The target is a TetR/AcrR family transcriptional regulator from Bacteroidaceae.

Target sequence: MENNILEEKIIAVAKEVFIEKGFDGTSMSDIAARVGINRPTLHYYYRTKERMFQAVFLSIIQSFIPKIQDVFIDDNKSFPEKITVVVDTYLDVAKKNPCLPLFVVREINRNVKDFIKVVKPIYMDKFLNQIAAHLLSAMEKGEIKQIPLRIVFNTFYGLLSFPFLSKDLSFLESDKEFNALIDEWKPYMVDQMIHLLCK

Starting minibinder sequence: DDDDDDDDDDDEEEEELYQELQEVNQEMQQQFEILRRNKEEGNLFSGGGPSEEVQRAFRQLFRNFVRFQSILYELLSS

This is the structural model for those sequences.
């Protein structure tokens, strides 16, 4: 129990340090100091900065996935409402975790097999299977359009992720200005996704 | 089944996807760098429109991004 509490604190602090300093600017010593533990104690949990960063990434994804799953199993929400919550949740997570979009690029470049091995169990856990089953059922019932799941996923990911991946190409001077643009764009992203899936 | 010898073919196809994902990712990084450099030099959206280099980088980036997300989806959903 106490080790689980410390591990959770380590992940939370590491996330703050990665957001503050970026991956390249963060050291394991920075994380240990901010947690209030020595470096050997930190290394008991996470031996490298890469493993620490993976833990932070997984922690964010694991908290995000249940929010999406809860929306899809809620029979009281229409598909336009479900799409709205998915977009809101993704954009909120991405704005609050600026290291997240860059993690994918960095890890695939470093070691694509390690990245897939780490991410796939969480992605395949219940998330993809449950979401896919709900979408397929809704398609069979005529509640949404008949579209290959690959196209649905790729369209959502591309629309929602590309602005963050291309953030450095914007002419905006600050994260505040960028986040305001994302907030302005959000209803259009929702509308585009509704037009994709809904009749 | 446990005795199915065809697993090697699946592993080889998956290995090609891993390599392609990494290669597409690296190509996208190169295309982002070209665009970033041109932005810093003031050449991204010059008055007469973007240069041939910038236009090519944008086209390649979008094509590769579509390929990137398709491969990533396949690897994560398999």
């Amino acid at each position: 129990m106490e080790n689980n509490i410390l591990e959770e604190k380590i992940i939370a602090v590491a996330k703050e340090v990665f957001i503050e300093k970026g991956f390249d600017g963060t050291s394991m010593s920075d994380i240990a100091a901010r947690v209030g533990i020595n470096r050997p104690t930190l290394h008991y949990y996470y031996r490298t900065k890469e493993r620490m960063f993976q833990a932070v990434f997984l922690s964010i994804i694991q908290s995000f996935i249940p929010k999406i799953q809860d929306v899809f199993i809620d029979d009281n929400k229409s598909f336009p409402e479900k799409i709205t919550v998915v977009v809101d949740t993704y954009l909120d997570v991405a704005k609050k975790n600026p290291c997240l979009p860059l993690f994918v690029v960095r890890e695939i470049n470093r070691n694509v097999k390690d990245f897939i091995k780490v991410v796939k169990p969480i992605y395949m856990d219940k998330f993809l299977n449950q979401i896919a089953a709900h979408l397929l059922s809704a398609m069979e019932k005529g509640e949404i359009k008949q579209i290959p799941l690959r196209i649905v996923f790729n369209t959502f990911y591309g629309l929602l992720s590309f602005p963050f991946l291309s953030k450095d190409l914007s002419f905006l001077e600050s994260d505040k200005e960028f986040n305001a643009l994302i907030d302005e764009w959000k209803p259009y992203m929702v509308d585009q996704m509704i037009h994709l899936l809904c009749k | 089944d446990d005795d199915d010898d065809d697993d090697d073919d699946d592993d080889e196809e998956e290995e090609e996807l891993y390599q392609e994902l990494q290669e597409v990712n690296q190509e996208m990084q190169q295309q982002f760098e070209i665009l970033r450099r041109n932005k810093e030099e003031g050449n991204l959206f010059s008055g007469g429109g973007p240069s041939e280099e910038v236009q090519r980088a944008f086209r390649q980036l979008f094509r590769n991004f579509v390929r990137f997300q398709s491969i990533l989806y396949e690897l994560l959903s398999s």

All structures and changes in binding described here are computed predictions, not measurements.

The first mutant has aspartate in place of both Phe62 and Ser70, on the binder's second helix. It is more likely to bind, by the model, and becomes the current lead. Asp70 keeps the serine's hydrogen bond to target Asn154 and adds a salt bridge to target Arg150, a plausible source of the gain. Position 62 lets go of target Phe162, but binder Phe32 now meets that ring.

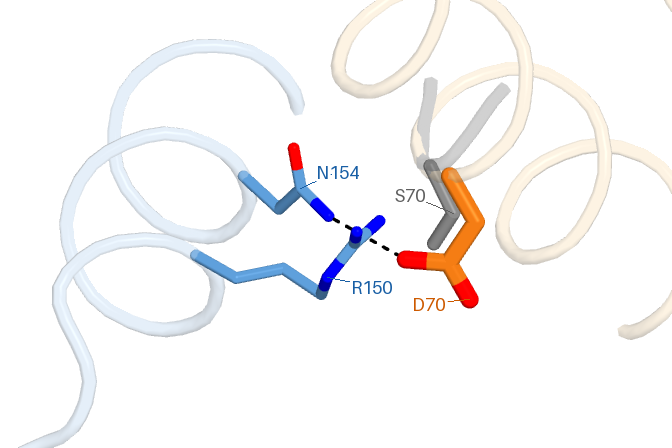
Aspartate (orange) in place of binder Ser70 (gray), with target Arg150 and Asn154 in blue. Dashes in these pictures mark polar contacts in a single prediction; some don't hold up in repeat predictions, and the text doesn't count them.

On the binder's first helix, alanine in place of Asn25, arginine in place of Gln26 and methionine in place of Leu35 are together predicted to be beneficial, and all are carried forward. Asn25 made a hydrogen bond to the backbone of target Val105; the smaller alanine instead nestles among target Val105, Ile108 and Asn109. Arg26 leans on Asn109, which the glutamine only grazed, and Met35 retains the contact with target Leu169. A closer fit may outweigh the lost hydrogen bonding.

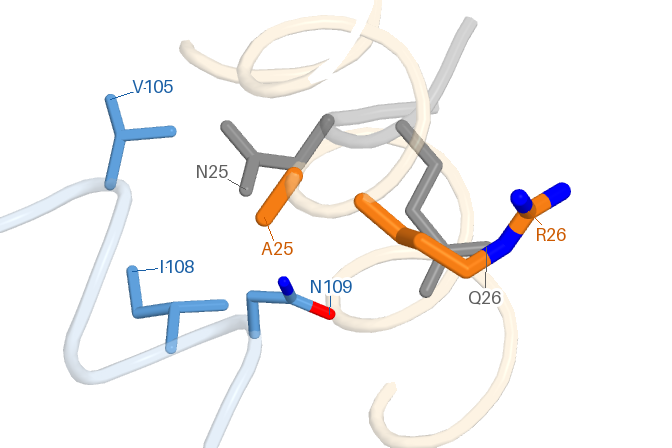
Alanine in place of binder Asn25 and arginine in place of Gln26, with target Val105, Ile108 and Asn109.

With leucine in place of Gln29 and phenylalanine in place of Tyr73, the binder is more likely to bind, by the model, and this mutant takes over as the current lead. Position 29 exchanges a hydrogen bond to target Asn109 for packing across target Val105, Arg106 and Asn109. Phe73 lies against target Arg150 and Phe153 as the tyrosine did. The added nonpolar contact is the likelier explanation, though neither mutation is tested alone.

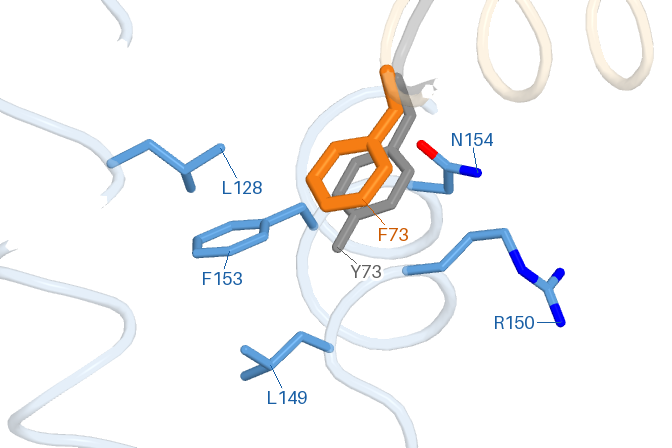
Phenylalanine in place of binder Tyr73, with target residues including Arg150 and Phe153.

Next come leucine in place of Arg36, on the first helix, and phenylalanine in place of Leu44, in the binder's loop. The pair is predicted to be beneficial and joins the current lead. Leu44 only brushed target Asp168 and Leu169, whereas Phe44 rests against target Phe171, a pairing of aromatic rings that probably helps. Leu36 makes only glancing contact where the arginine had no lasting partner, and nearby binder Lys39 settles onto target Leu169 and Phe171.

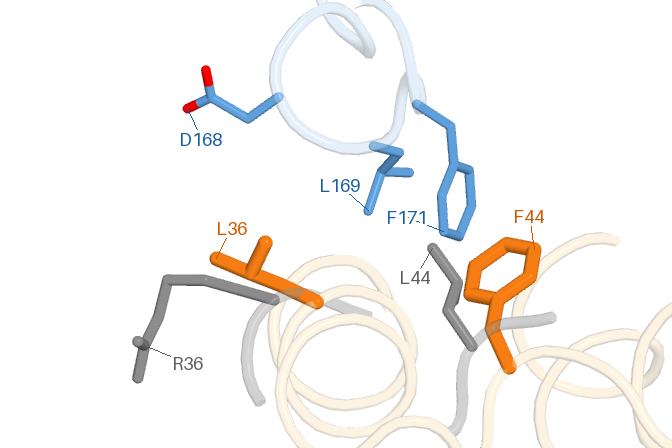
Phenylalanine in place of binder Leu44 and leucine in place of Arg36, with target Asp168, Leu169 and Phe171.

Lysine in place of Arg67 and methionine in place of Glu74, on the binder's second helix, are predicted to be neutral, so the current lead stands. Neither position holds a persistent contact with the target before or after, which fits the result.

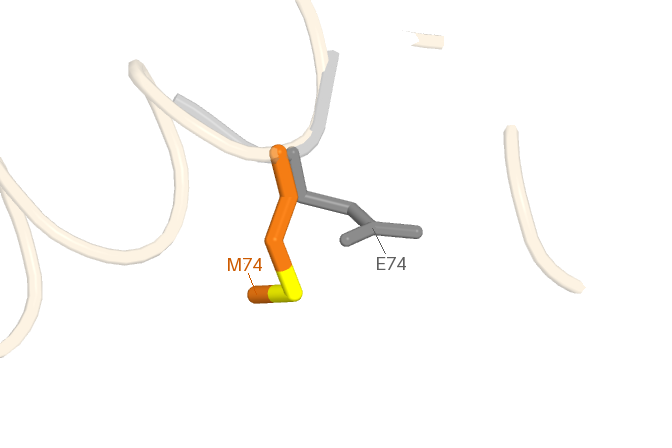
Methionine in place of binder Glu74, with no target residue near enough to draw.

A mutant with leucine in place of Tyr18 and methionine in place of Phe58 is about as likely to bind as the current lead, by the model, and is not kept. On the first helix, Leu18 covers target Val112, Lys113 and Ile116 as the tyrosine did, suggesting that this patch does not require a ring. On the second, position 58 loses touch with target Phe162, while binder Leu75 gains contact with target Ile116. Small effects could be cancelling.

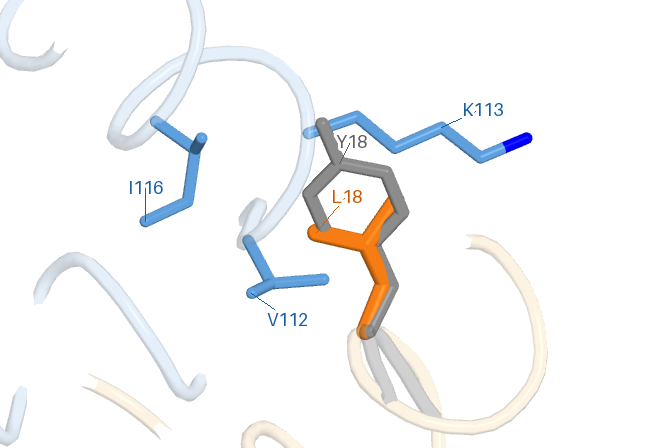
Leucine in place of binder Tyr18, with target Val112, Lys113 and Ile116.

The combination of aspartate in place of Glu15, glutamate in place of Leu29 and leucine in place of Gln69 is predicted to be deleterious and is set aside. Asp15 preserves the salt bridge to target Lys113. Glu29 forms a salt bridge with target Arg106 and a hydrogen bond with Asn109, but surrenders the leucine's packing. Position 69 loses target Asn154, and binder Phe65 loses target Tyr157. Charged groups must shed water to pair, so the new bonds may not repay these losses.

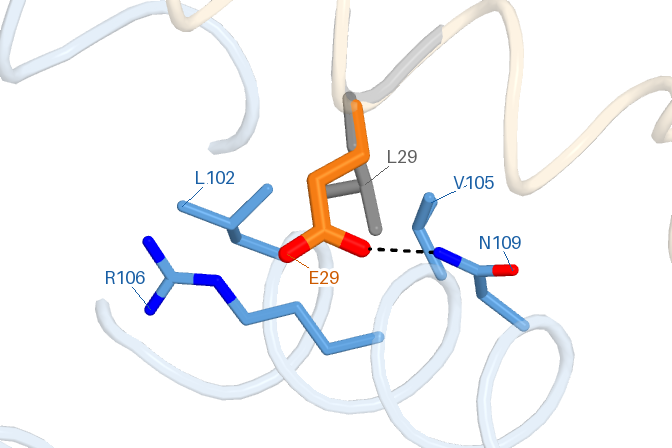
Glutamate in place of binder Leu29, with target Leu102, Val105, Arg106 and Asn109.

Serine in place of Lys39 and tyrosine in place of Phe65 make the binder far less likely to bind, by the model, and the current lead is unchanged. The long lysine made hydrogen bonds to the backbone of target Asp168 and Ser170 while lying along Leu169 and Phe171; the short serine keeps none of this. Tyr65 still meets target Phe162 and Leu165, but trades packing on Tyr157 and Gly158 for a hydrogen bond to the Tyr157 backbone. Binder Gln69 also loses its packing. Either mutation could be responsible.

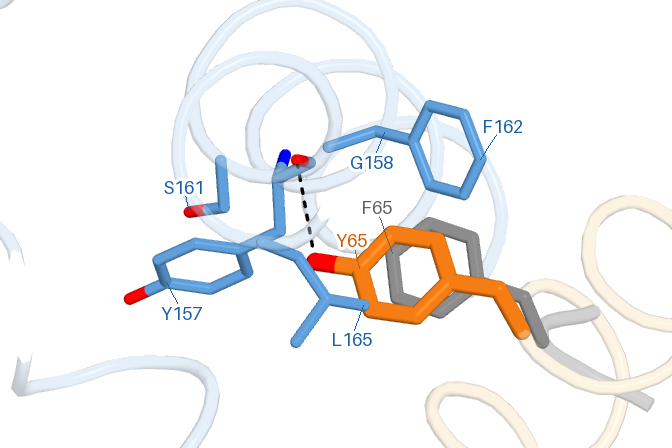
Tyrosine in place of binder Phe65, with target residues including Tyr157, Gly158, Phe162 and Leu165.

Tryptophan in place of Tyr18, with tyrosine in place of Phe44, is predicted to be strongly deleterious, and both are dropped. In the current lead, Tyr18 covers target Val112, Lys113 and Ile116, and Phe44 meets target Phe171. Extra bulk at one site or a hydroxyl at the other may fit poorly, but the mutant cannot be placed reliably on the target, so contacts cannot settle the matter.

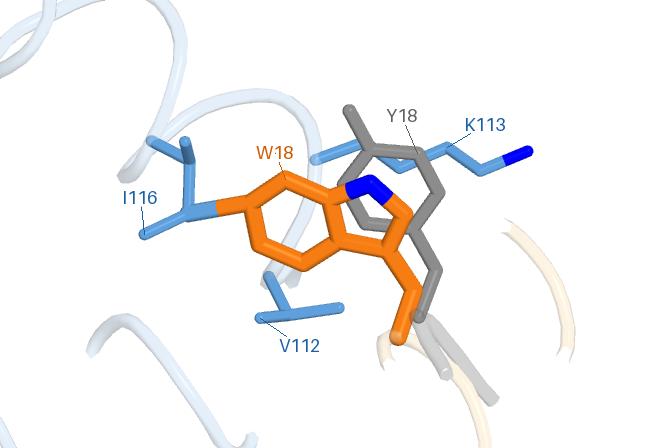
Tryptophan in place of binder Tyr18, with target Val112, Lys113 and Ile116.

Another mutant carries phenylalanine in place of Leu29 and methionine in place of Gln69. By the model it is much less likely to bind, and it is discarded. Phe29 touches only target Arg106, giving up Val105 and Asn109, while Met69 keeps target Asn154 and Tyr157 and adds Gly158. The rigid ring may fit worse than leucine, or the glutamine's amide may matter; the contacts do not fully explain so large a decline.

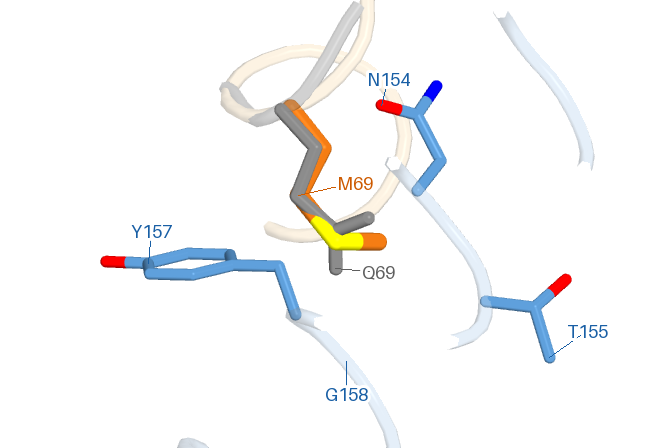
Methionine in place of binder Gln69, with target Asn154, Thr155, Tyr157 and Gly158.

Putting leucine in place of Ala25 and serine in place of Asp70 is predicted to be highly deleterious, so the current lead stays. No dependable arrangement of the complex emerges. Leucine may crowd target Ile108 and Asn109, where alanine fitted, and serine lacks the charge that paired with target Arg150.

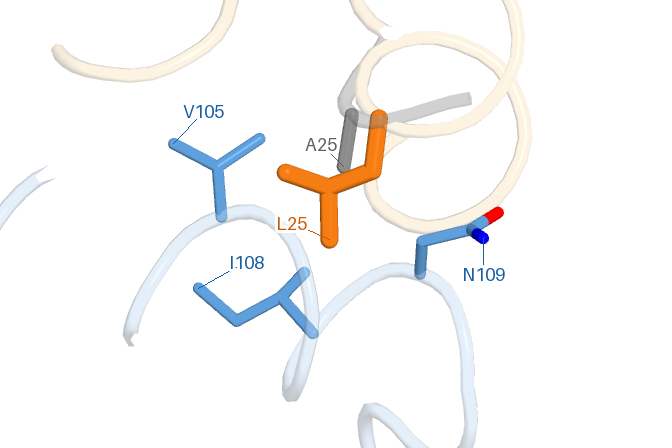
Leucine in place of binder Ala25, laid onto the current lead's pose, with target Val105, Ile108 and Asn109.

With valine in place of Tyr18 and tryptophan in place of Lys39, the model finds the binder far less likely to bind, and neither mutation is adopted. Its position on the target is uncertain. Valine is short and less suited to helices, and may not span the patch around target Val112. Tryptophan seems unlikely to reproduce the lysine's hydrogen bonds to the target backbone.

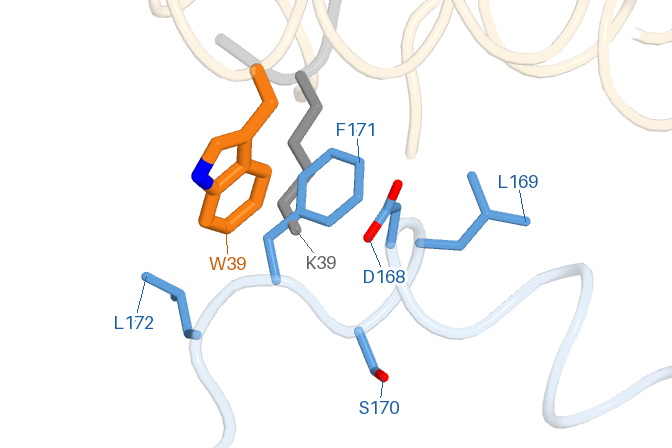
Tryptophan in place of binder Lys39, with target residues Asp168 through Leu172.

Phenylalanine in place of Glu15, tyrosine in place of Phe65 and glutamine in place of Leu76 are jointly predicted to be severely deleterious and go no further. The modelled complex is too doubtful to supply new contacts. The mutations remove the charge facing target Lys113, add a hydroxyl near target Gly158, and put a polar group where leucine lay against target Lys120 and Tyr123. Both mutants containing Tyr65 fare badly, which casts suspicion on it without isolating its effect.

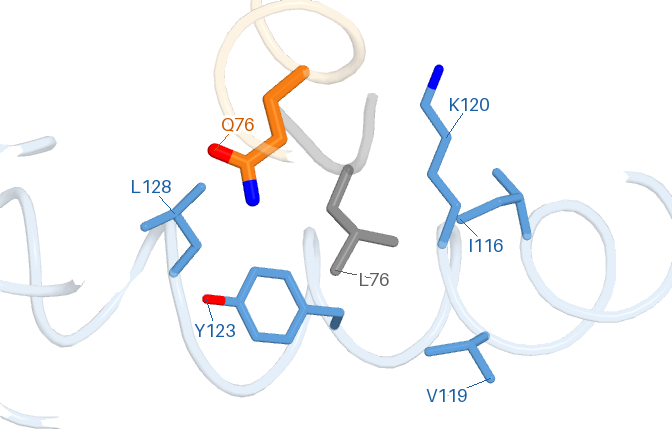
Glutamine in place of binder Leu76, laid onto the current lead's pose, with target residues including Lys120 and Tyr123.

A binder with leucine in place of Gln22 and histidine in place of Gln69 is much less likely to bind, by the model, and does not displace the current lead. Leu22 still touches target Asn109, but loses the hydrogen bond to its backbone and the contact with target Val112. His69 keeps target Tyr157 and loses Asn154. Farther off, binder Phe32 leaves target Leu165 and Ser166, suggesting that the helices sit differently.

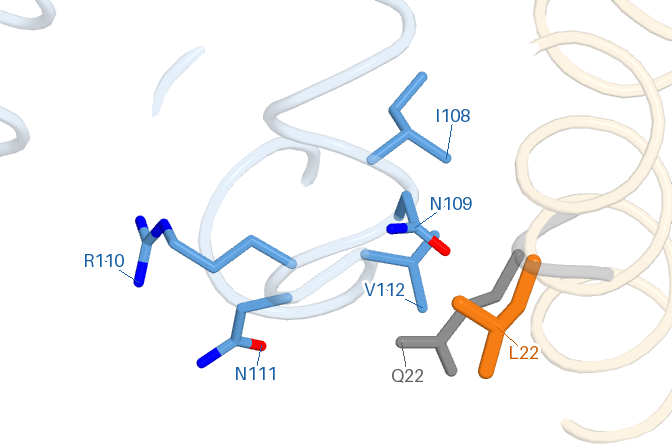
Leucine in place of binder Gln22, with target residues Ile108 through Val112.

Tyrosine in place of Arg26, alanine in place of Met35 and threonine in place of Leu76 are predicted to be strongly deleterious as a set, and are not retained. The model gives no trustworthy placement for this mutant. Arg26 only skims target Asn109 in the current lead, so the cost may lie in shortening the side chains that reached target Leu169 (Met35) and target Lys120 and Tyr123 (Leu76).

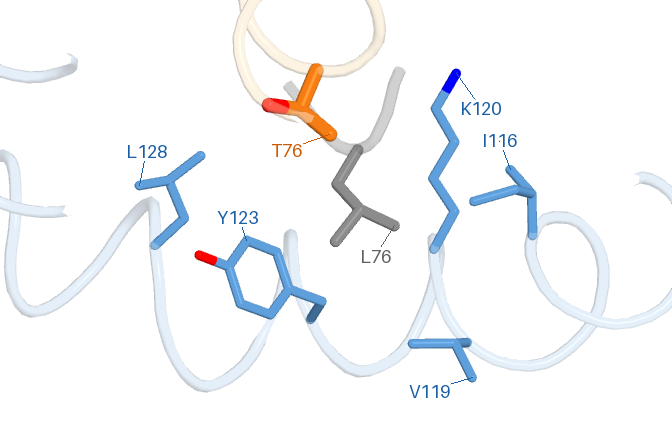
Threonine in place of binder Leu76, laid onto the current lead's pose, with target residues including Lys120 and Tyr123.

The best design overall is the fourth mutant, which accumulates Ala25, Arg26, Leu29, Met35, Leu36, Phe44, Asp62, Asp70 and Phe73. By the model it is far more likely to bind than the starting design, and its interface is predicted with confidence.

Final sequence: DDDDDDDDDDDEEEEELYQELQEVAREMLQQFEIMLRNKEEGNFFSGGGPSEEVQRAFRQLDRNFVRFQDILFELLSS

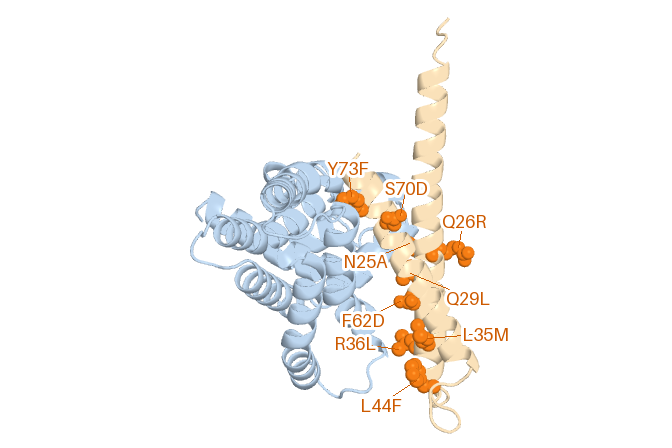
The whole final complex, with the target pale blue, the binder pale orange and side chains that differ from the start as orange spheres.

Against this target, the predictions favor close nonpolar packing supported by a few polar anchors, although no mutation is tested singly. On the binder's first helix, they favor tyrosine or leucine at 18, glutamine at 22, a small residue at 25 and leucine at 29, along the target's stretch from Val105 to Ile116, with an acid at 15 facing target Lys113. Binder Phe32, Met35, Lys39, Phe44 and Phe45 gather around target Leu169 and Phe171, the lysine also holding the nearby backbone. On the second helix, the preferred residues are phenylalanine at 65 against target Tyr157 and Phe162, glutamine at 69 beside target Asn154, aspartate at 70 and phenylalanine at 73 by target Arg150, and leucine at 76 against target Tyr123.

Binder positions 67 and 74 appear tolerant. The predictions disfavor combinations that add bulk at 18, 25 or 29, put a charge at 29, add a hydroxyl at 44 or 65, shorten the side chain at 35, make position 76 polar, or replace Gln22, Lys39, Gln69 or Asp70.